# Tuning an antibody against a four-helix bundle

The target is a four-helix bundle protein from Bacteroidota. The site lies along its helices and mixes aromatic, polar and charged side chains.

Target sequence: MFDFEKLDVYKKAKTFNSRIRDLLKTTKLDTSTNDQLRRAAFSIVLNLAEGSGRFTKPDRRNFYIISRSSIFECIAILDVLKDESLIEEKEFSEFYNQADELSRMLFTMIKNLQQ

Starting antibody Fv: VH: QVQLQESGAELVRPGASVKLSCKASGYDYIFYRINWVKQRPGQGLEWIGNIYIRVGDTNYNQKFKDKATLTVDKSSNTAYIQLSSPTSEDSAVYYCTRLVEVFYYWGQGTTLTVSA VL: DIQLTQSPALMSASPGEKVTMTCSASSSVMYFYWYQQKPRSSPKPWIYLASNLASGVPARFSGSGSGTSYSLTISSMEAEDAATYYCQQDNFSSWTFGGGTKLELK

Co-folded model of the target and the binder:
């Protein structure tokens, strides 16, 4: 685990969130689904930032766990949207690949905070 | 527990199409990525490429992009590698590996022999 | 692609000796791994994320490094440690392997 990954992961989390927001602008979804996906994607960024401001390893680790869990929530929602033909399979695949990268970066950060 | 079930050893003639399989089981992880690795007798490890079982997206080592085709059967969690126009240089052990978070599980390998 | 250069290609050690082998990358590496391979066996995960021992790996092994420079150390050589060791990098889309370090018992 290297310190510059924190900066890189934050940039990638913002890019992912931006792409989700672009999807929400161009895809007609019911209000509840729109809100849930928007909040899940933003939660990735916010919890990463919150964890970076914590002094203790357990506090930082917990926020990074929440950030990572929000990635899985985004993919679960996107998977349902794909099954309902509200997004293309290629579009889902692109989010899926980005989510895998983010999830692995966060897992590494979480692991490094255990000792 | 993670398990990788690979197809058995193959003996083929040059030019005959060959397709090896790798079935993943034992752990539910949303990001099912299978990597394929080639090792010729007495030589080092070469990465061929990877594929996401869930979505079928691939990445290839440029050396192998005209030789290997990676595919999946999503319903059976099985990844495949197909080698086009095999030659004796394709004789090797082919490993599949499965990523779980940051840890790679390896199969025992499938020996391919391309006879003259 | 990131190139990995392992050094030395071949080395020997007597029981009890400290062993250190290195792996240099042409550019900074994101995720770094070591594998142990014995003849007629598949590669075995040995060290993941540069410094974490895989399950069942003896505590005499350690890994260190970051950026472009990595090492695997055996604090006290044992006969069972004779094997070929490979380094590997993972940059999310592709892998690279080093050429291997063959460690022999002297």
């Amino acid at each position: 685990m290297f310190d510059f990954e924190k900066l890189d992961v934050y940039k990638k989390a913002k890019t992912f969130n931006s792409r989700i927001r672009d999807l929400l602008k161009t895809t007609k979804l019911d209000t509840s689904t729109n809100d849930q996906l928007r909040r899940a994607a933003f939660s990735i960024v916010l919890n990463l930032a919150e964890g970076s401001g914590r002094f203790t390893k357990p506090d930082r680790r917990n926020f990074y766990i929440i950030s990572r869990s929000s990635i899985f929530e985004c993919i679960a929602i996107l998977d349902v949207l794909k099954d309902e033909s509200l997004i293309e399979e290629k579009e889902f695949s692109e989010f899926y690949n980005q989510a895998d990268e983010l999830s692995r970066m966060l897992f590494t950060m979480i692991k490094n905070l255990q000792q | 527990q993670v398990q990788l079930q690979e197809s058995g050893a193959e003996l083929v003639r040059p030019g005959a199409s060959v397709k090896l399989s790798c079935k993943a089981s034992g752990y539910d992880y949303i990001f099912y990525r299978i990597n394929w690795v080639k090792q010729r007798p007495g030589q080092g490890l070469e990465w061929i490429g990877n594929i996401y079982i869930r979505v079928g997206d691939t990445n290839y080592n440029q050396k192998f992009k005209d030789k290997a085709t990676l595919t999946v059967d999503k319903s059976s969690n099985t990844a495949y590698i197909q080698l086009s126009s095999p030659t004796s240089e394709d004789s090797a052990v082919y490993y599949c590996t499965r990523l779980v978070e940051v840890f790679y599980y390896w199969g025992q390998g499938t020996t391919l022999t391309v006879s003259a | 692609d990131i190139q990995l250069t392992q050094s030395p290609a071949l080395m020997s050690a007597s029981p009890g000796e400290k062993v250190t082998m290195t792996c240099s990358a042409s550019s900074s590496v994101m995720y770094f791994y070591w594998y142990q391979q014995k003849p007629r066996s598949s590669p075995k995960p040995w060290i993941y994320l540069a410094s974490n021992l895989a399950s069942g790996v003896p505590a005499r092994f350690s890994g260190s490094g970051s950026g472009t420079s990595y090492s695997l150390t055996i604090s006290s050589m044992e006969a069972e440690d004779a094997a070929t060791y490979y380094c590997q990098q993972d940059n999310f889309s592709s892998w690279t392997f080093g050429g291997g370090t063959k460690l022999e018992l002297k």

Every structure and effect described here comes from comparing computed models of the complex, and nothing is measured. Binder residues carry a VH or VL prefix, and residues without one belong to the target. Numbering runs sequentially along each chain, not by an antibody scheme. Each step mutates the parent sequence, meaning the best design so far, and is compared with it.

## Step 1

VH Phe31Ala + VH Tyr52Arg + VH Glu101Asp would impair predicted recognition of the target. True? True, and severely.

In the parent sequence, VH Phe31 rests against Phe72, Tyr96 and Ala99, VH Tyr52 hydrogen-bonds to Asp100, and VH Glu101 lies against Phe107. The variant cannot be placed reliably. Losing both rings plausibly removes important packing, but no mutation can be blamed alone.

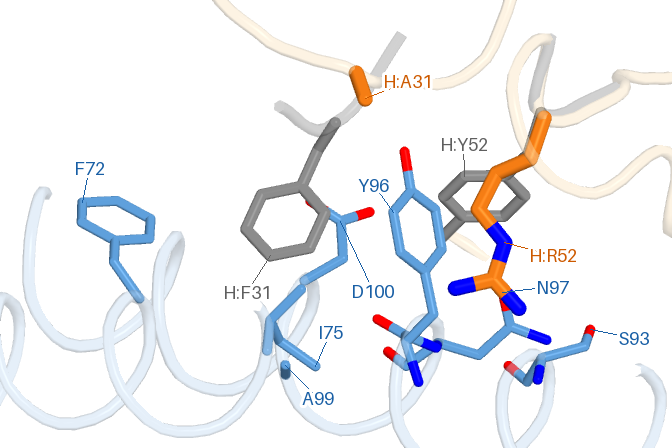
VH Phe31Ala + VH Tyr52Arg on the earlier pose near Phe72, Tyr96 and Asp100, with old side chains gray, new ones orange and target residues blue. In every panel, a dashed line is a polar contact in that particular model; a bond that most other predictions lack is treated as absent in the text.

## Step 2

Is VH Arg54Lys + VH Val102Ile + VL Tyr31Phe predicted to strengthen or weaken binding? To strengthen it, and all three mutations enter the parent sequence.

VH Lys54 keeps the salt bridge to Asp79 and adds contact with Phe92. VH Ile102 stays on Phe107 but leaves Arg104. VL Phe31 still meets Arg104, giving up Thr108 and a hydrogen bond to the Met105 backbone. Better nonpolar fit may explain the combined gain.

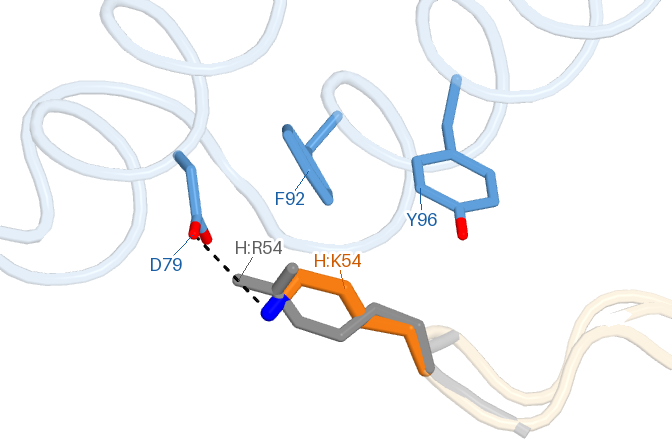
VH Arg54Lys beside target Asp79, Phe92 and Tyr96.

## Step 3

With VH Ile30Met + VH Phe31Arg + VH Val55Phe, would you expect a stronger or weaker binder? Far weaker, by prediction.

The original residues together cover a largely nonpolar patch including Phe72, Ile75, Phe92 and Tyr96. No trustworthy arrangement emerges for the variant. Burying a charge there is probably costly, and the added bulk may also interfere.

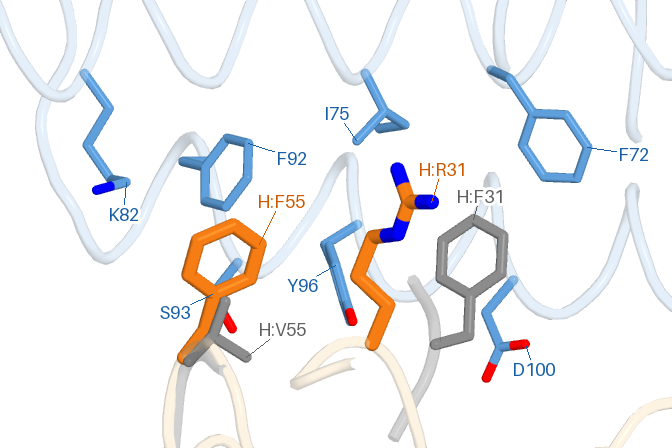
VH Phe31Arg + VH Val55Phe on the earlier pose, near target Phe72, Phe92 and Tyr96.

## Step 4

VH Asp57Val + VL Asn91Ser would impair modelled recognition. True? Not true; predicted recognition improves, and both mutations are carried forward.

VH Asp57 hydrogen-bonds to Asn97, whereas valine settles against Phe92 and Ser93. Asn97 finds new partners in VH Tyr52 and VH Asn59, while VH Lys54 loses its salt bridge to Asp79. Valine seems suited to its aromatic neighbour, although VL position 91, without lasting target contact in either form, could contribute indirectly.

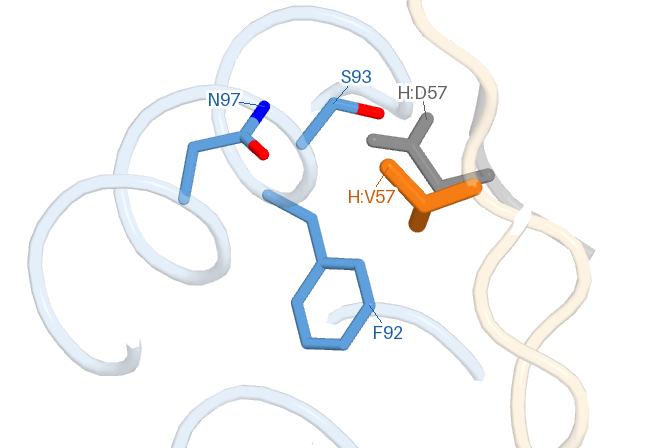
VH Asp57Val near target Phe92, Ser93 and Asn97, with the old binder overlaid on the new pose.

## Step 5

Does VH Val55Ile + VL Met30Asn strengthen or weaken predicted binding? It weakens it, so the parent sequence stands.

VH Ile55 touches Phe92 and Tyr96 just as valine does. VL Asn30 trades methionine's packing against Lys12 and Met105 for a hydrogen bond to Glu101. That may be a poor exchange, since water competes for polar groups, but the larger isoleucine could also matter.

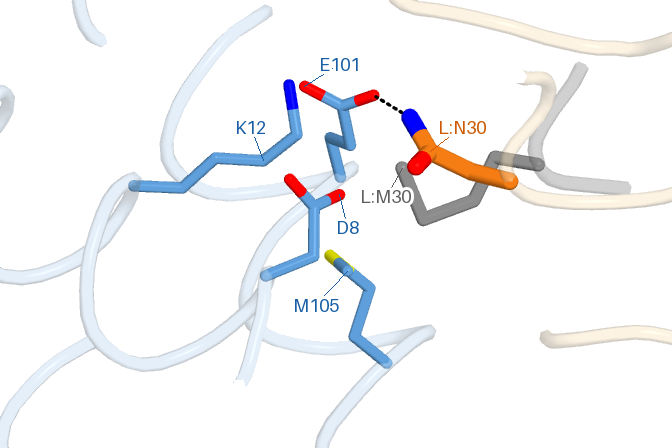
VL Met30Asn among target Lys12, Glu101 and Met105.

## Step 6

If VL Leu49Ser were made, would you call the result a stronger or weaker binder? The prediction is much weaker.

Leucine only grazes Thr108, and serine forms a hydrogen bond to it. Elsewhere, VH Glu101 loses a salt bridge to Arg68. The local contacts do not explain so large a drop; perhaps leucine supports the neighbouring loops.

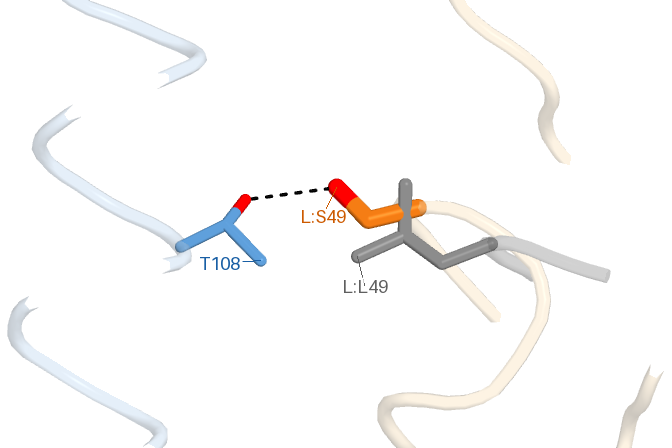
VL Leu49Ser beside target Thr108.

## Step 7

VL Phe92Ile would harm recognition of the target. True? Not true; computed recognition improves, and the mutation joins the parent sequence.

The phenylalanine ring lies against Asn97, Gln98 and Glu101, while isoleucine merely brushes Asn97 and Glu101. This polar stretch may accommodate a smaller side chain more easily than a bulky ring. More contact is not automatically better.

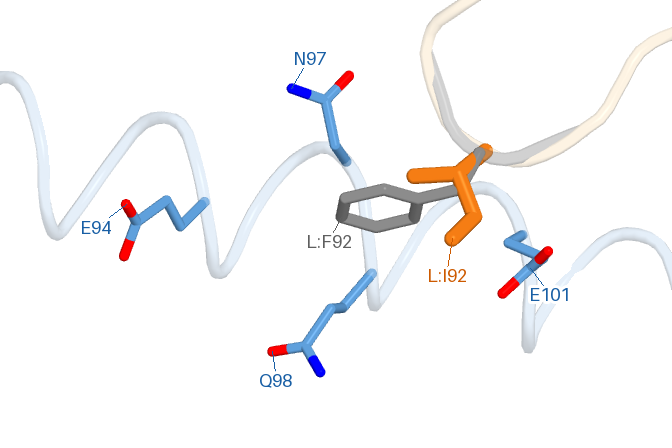
VL Phe92Ile near target Asn97, Gln98 and Glu101.

## Step 8

Is VH Val55Tyr + VL Ser93Gly predicted to strengthen or weaken binding? To weaken it greatly.

VH Tyr55 keeps valine's contacts with Phe92 and Tyr96 and reaches Ile75 and Asp79. VL Gly93 loses serine's faint touch on Asn97, and VH Phe103 leaves Phe107. The large ring may disturb the fit and glycine may loosen its loop, but this step cannot separate the two.

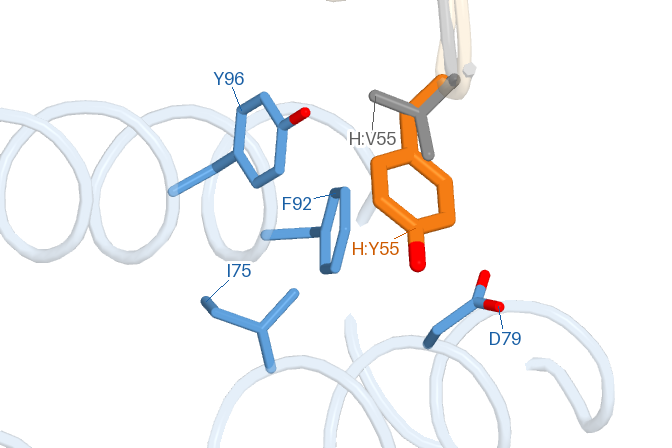
VH Val55Tyr among target Ile75, Asp79, Phe92 and Tyr96.

## Step 9

Would VH Leu99Gly + VL Ser93Glu give a stronger or weaker binder? Far weaker, in the model.

Glycine removes leucine's packing against Arg104, and VL Glu93 loses the light contact with Asn97. The antibody shifts, breaking the hydrogen bond from VH Tyr29 to Arg68 and separating VH Phe103 from Phe107. A cavity beside Arg104, or added negative charge near an acidic surface, could be responsible.

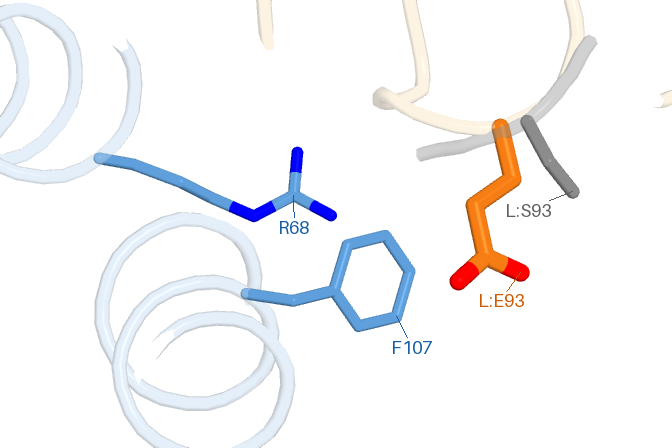
VL Ser93Glu with target Arg68 and Phe107, the old binder overlaid on the new pose.

## Step 10

VH Val55Tyr alone would impair recognition. True? True; predicted recognition declines.

Tyrosine adds Asp79 to valine's contacts with Phe92 and Tyr96, but the backbone hydrogen bond between VH Glu101 and Arg104 disappears. The position appears to prefer a compact side chain. The loss is smaller than in step 8, suggesting that VL Ser93Gly adds to the damage there.

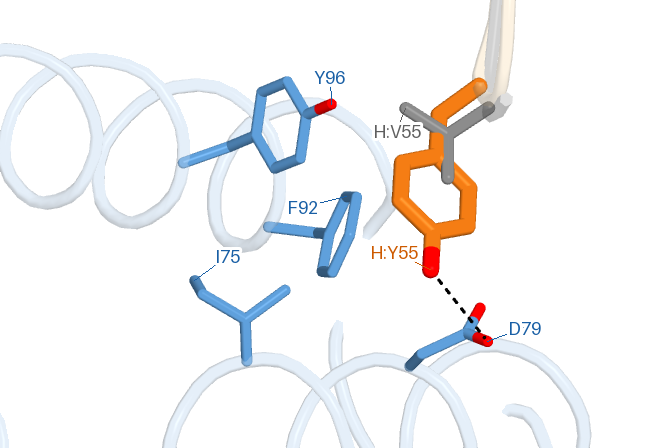
VH Val55Tyr beside target Asp79, Phe92 and Tyr96.

## Step 11

Is VH Val55Tyr + VH Phe103Tyr expected to strengthen or weaken binding? To weaken it sharply.

VH Tyr55 reaches Ile75 and Asp79, and VH Tyr103 keeps the ring contact with Phe107. Hydrogen bonds from VH Tyr52 to Asn97 and from VH Glu101 to Arg104 are lost. The pair fares worse than VH Val55Tyr alone, so the extra hydroxyl seems costly in this combination.

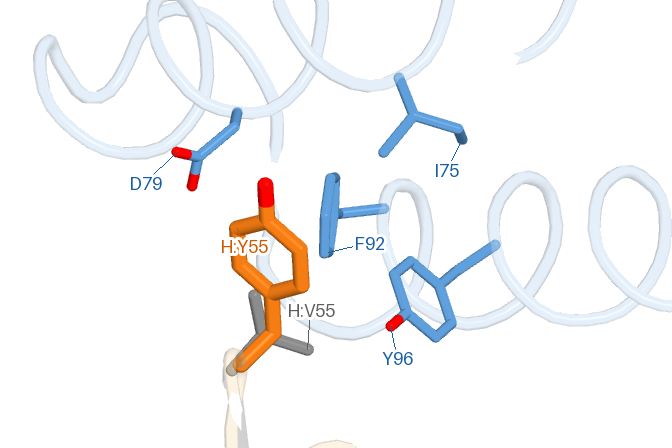
VH Val55Tyr with target Ile75, Asp79, Phe92 and Tyr96.

## Step 12

After VH Asn59Thr + VL Phe31Met, is the binder stronger or weaker? It is predicted to be much weaker.

VH Thr59 retains only a glancing contact with Asn97, where asparagine makes a hydrogen bond. VL Met31 keeps Arg104 but loses Met105. Threonine may lack the reach of an amide, and methionine the broad face of a ring; either could account for the loss.

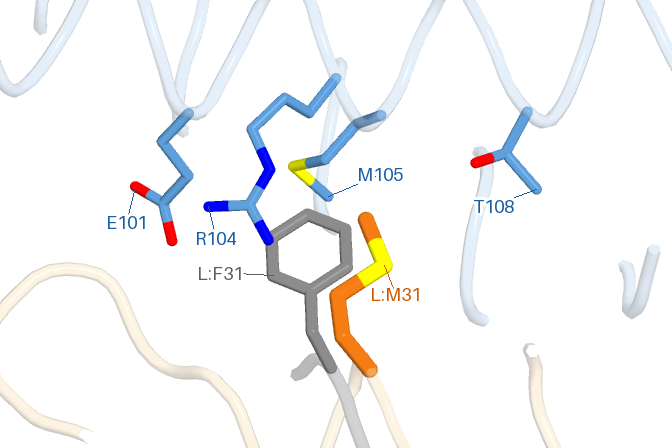
VL Phe31Met near target Arg104, Met105 and Thr108.

## Step 13

VH Glu101Asp + VL Phe31Lys would impair recognition. True? True; modelled recognition falls steeply.

VH Glu101 forms a salt bridge with Arg68, makes a backbone hydrogen bond with Arg104 and leans on Phe107. VL Phe31 covers Arg104 and Met105. The variant's placement is too uncertain to assign contacts. Aspartate may fall short of Arg68, and lysine may be repelled by Arg104.

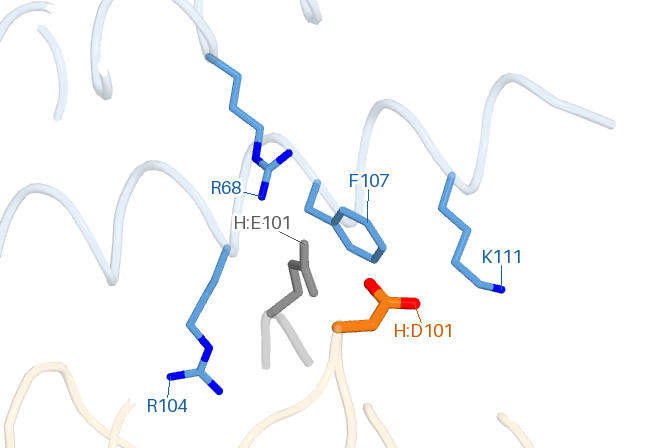
VH Glu101Asp on the earlier pose, near target Arg68, Arg104 and Phe107.

## Step 14

Is VH Glu101Leu predicted to strengthen or weaken binding? To weaken it by a wide margin.

Glutamate's contacts with Arg68, Arg104 and Phe107 all vanish. The antibody moves, leucine meets Ser32 instead, and VH Phe103 comes off Phe107. This lone mutation suggests that glutamate's charge and shape help position the loop between the target's arginines.

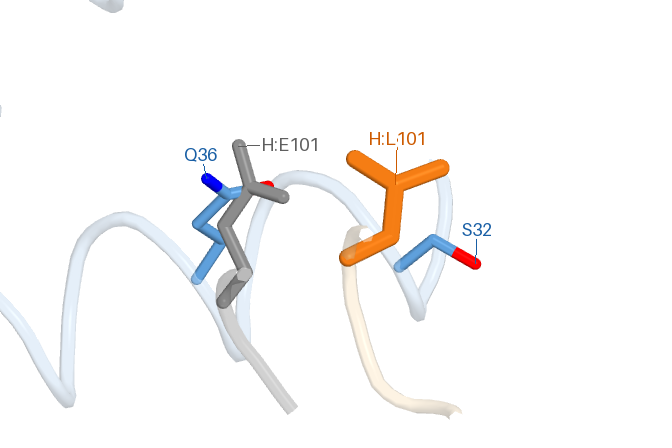
VH Glu101Leu near target Ser32 and Gln36, with the old binder overlaid on the new pose.

## Step 15

Would you expect VH Phe31Leu + VH Tyr52Glu + VH Asn59Lys to make a stronger or weaker binder? Far weaker, as computed.

VH Leu31 keeps only Tyr96 from phenylalanine's broad footprint. VH Glu52 hydrogen-bonds to Ser93 in place of Asn97 and Asp100, and VH Lys59 lets go of Asn97. The salt bridge from VH Lys54 to Asp79 returns without rescuing the design. Lost aromatic packing and repulsion from Asp100 are both plausible causes.

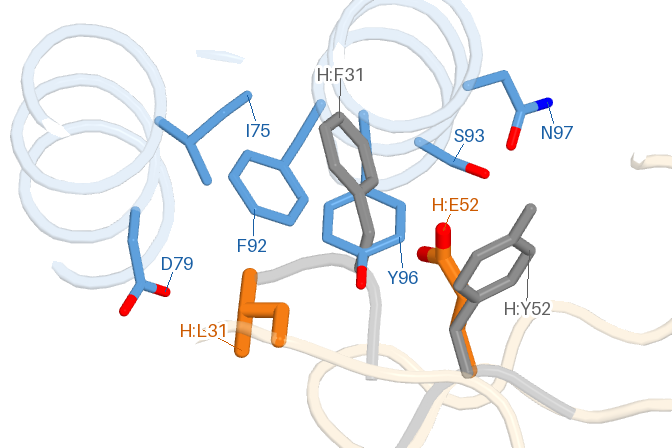
VH Phe31Leu + VH Tyr52Glu near target Ser93, Tyr96 and Asn97, with the old binder overlaid on the new pose.

## Step 16

VH Phe103Tyr alone would impair recognition. True? Not true; predicted recognition stays about level, and the parent sequence is retained.

Tyrosine loses steady contact with Phe107, and VH Glu101 loses its bonds to Arg68 and Arg104. Possibly in compensation, VH Tyr29 hydrogen-bonds to Ser103 and VL Ile92 meets Asp100. Losing those VH Glu101 bonds therefore need not be costly, and may not explain the earlier declines.

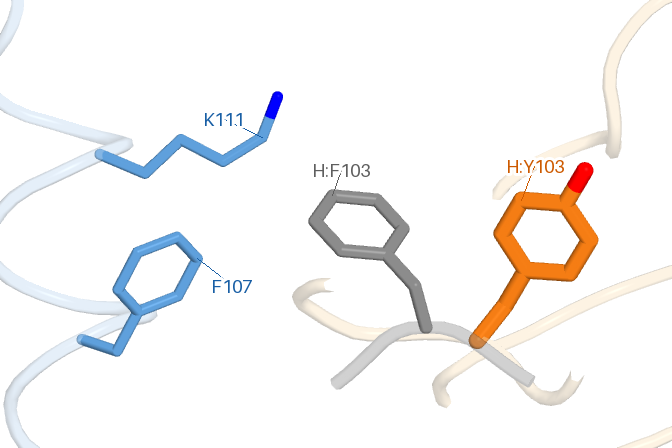
VH Phe103Tyr beside target Phe107 and Lys111.

## The resulting design

The best design comes from step 7 and carries VH Arg54Lys + VH Asp57Val + VH Val102Ile + VL Tyr31Phe + VL Asn91Ser + VL Phe92Ile. Its predicted binding is far better than that of the starting antibody, though confidence in the modelled interface is moderate.

Final sequence: VH: QVQLQESGAELVRPGASVKLSCKASGYDYIFYRINWVKQRPGQGLEWIGNIYIKVGVTNYNQKFKDKATLTVDKSSNTAYIQLSSPTSEDSAVYYCTRLVEIFYYWGQGTTLTVSA VL: DIQLTQSPALMSASPGEKVTMTCSASSSVMFFYWYQQKPRSSPKPWIYLASNLASGVPARFSGSGSGTSYSLTISSMEAEDAATYYCQQDSISSWTFGGGTKLELK

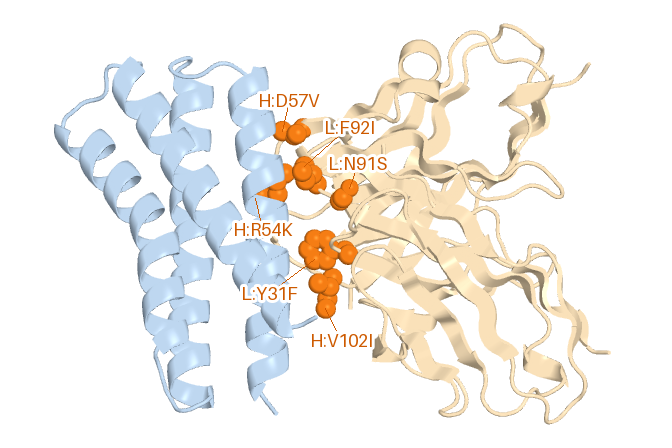
The whole final complex, with the target pale blue, the binder pale orange and side chains that differ from the start as orange spheres.

## What this target wants from a binder

The predictions favor nonpolar cover over target Phe72, Ile75, Phe92 and Tyr96, supplied by VH Ile30, the ring of VH Phe31 and compact valines at VH positions 55 and 57. Alongside, they favor polar partners for Asn97 and Asp100: VH Tyr52 bonds to both, VH Asn59 to Asn97, and VH Arg33 pairs with Asp100.

Around target Arg68, Arg104 and Phe107, the favored design combines acidic VH Glu101 and VL Asp90 with hydrophobic VH Leu99, VH Ile102 and VL Phe31. Single mutations give the clearest preferences: glutamate over leucine at VH 101, valine over tyrosine at VH 55, leucine over serine at VL 49, and isoleucine over phenylalanine at VL 92. VH 103 tolerates tyrosine when nothing else changes. The other assignments rest on grouped mutations or modelled contacts alone.

The predictions discourage combinations that remove the rings at VH 31, VH 52 or VL 31, put charge on the nonpolar patch, or enlarge VH 55. An added contact or hydrogen bond is worth pursuing only if the rest of the interface still fits.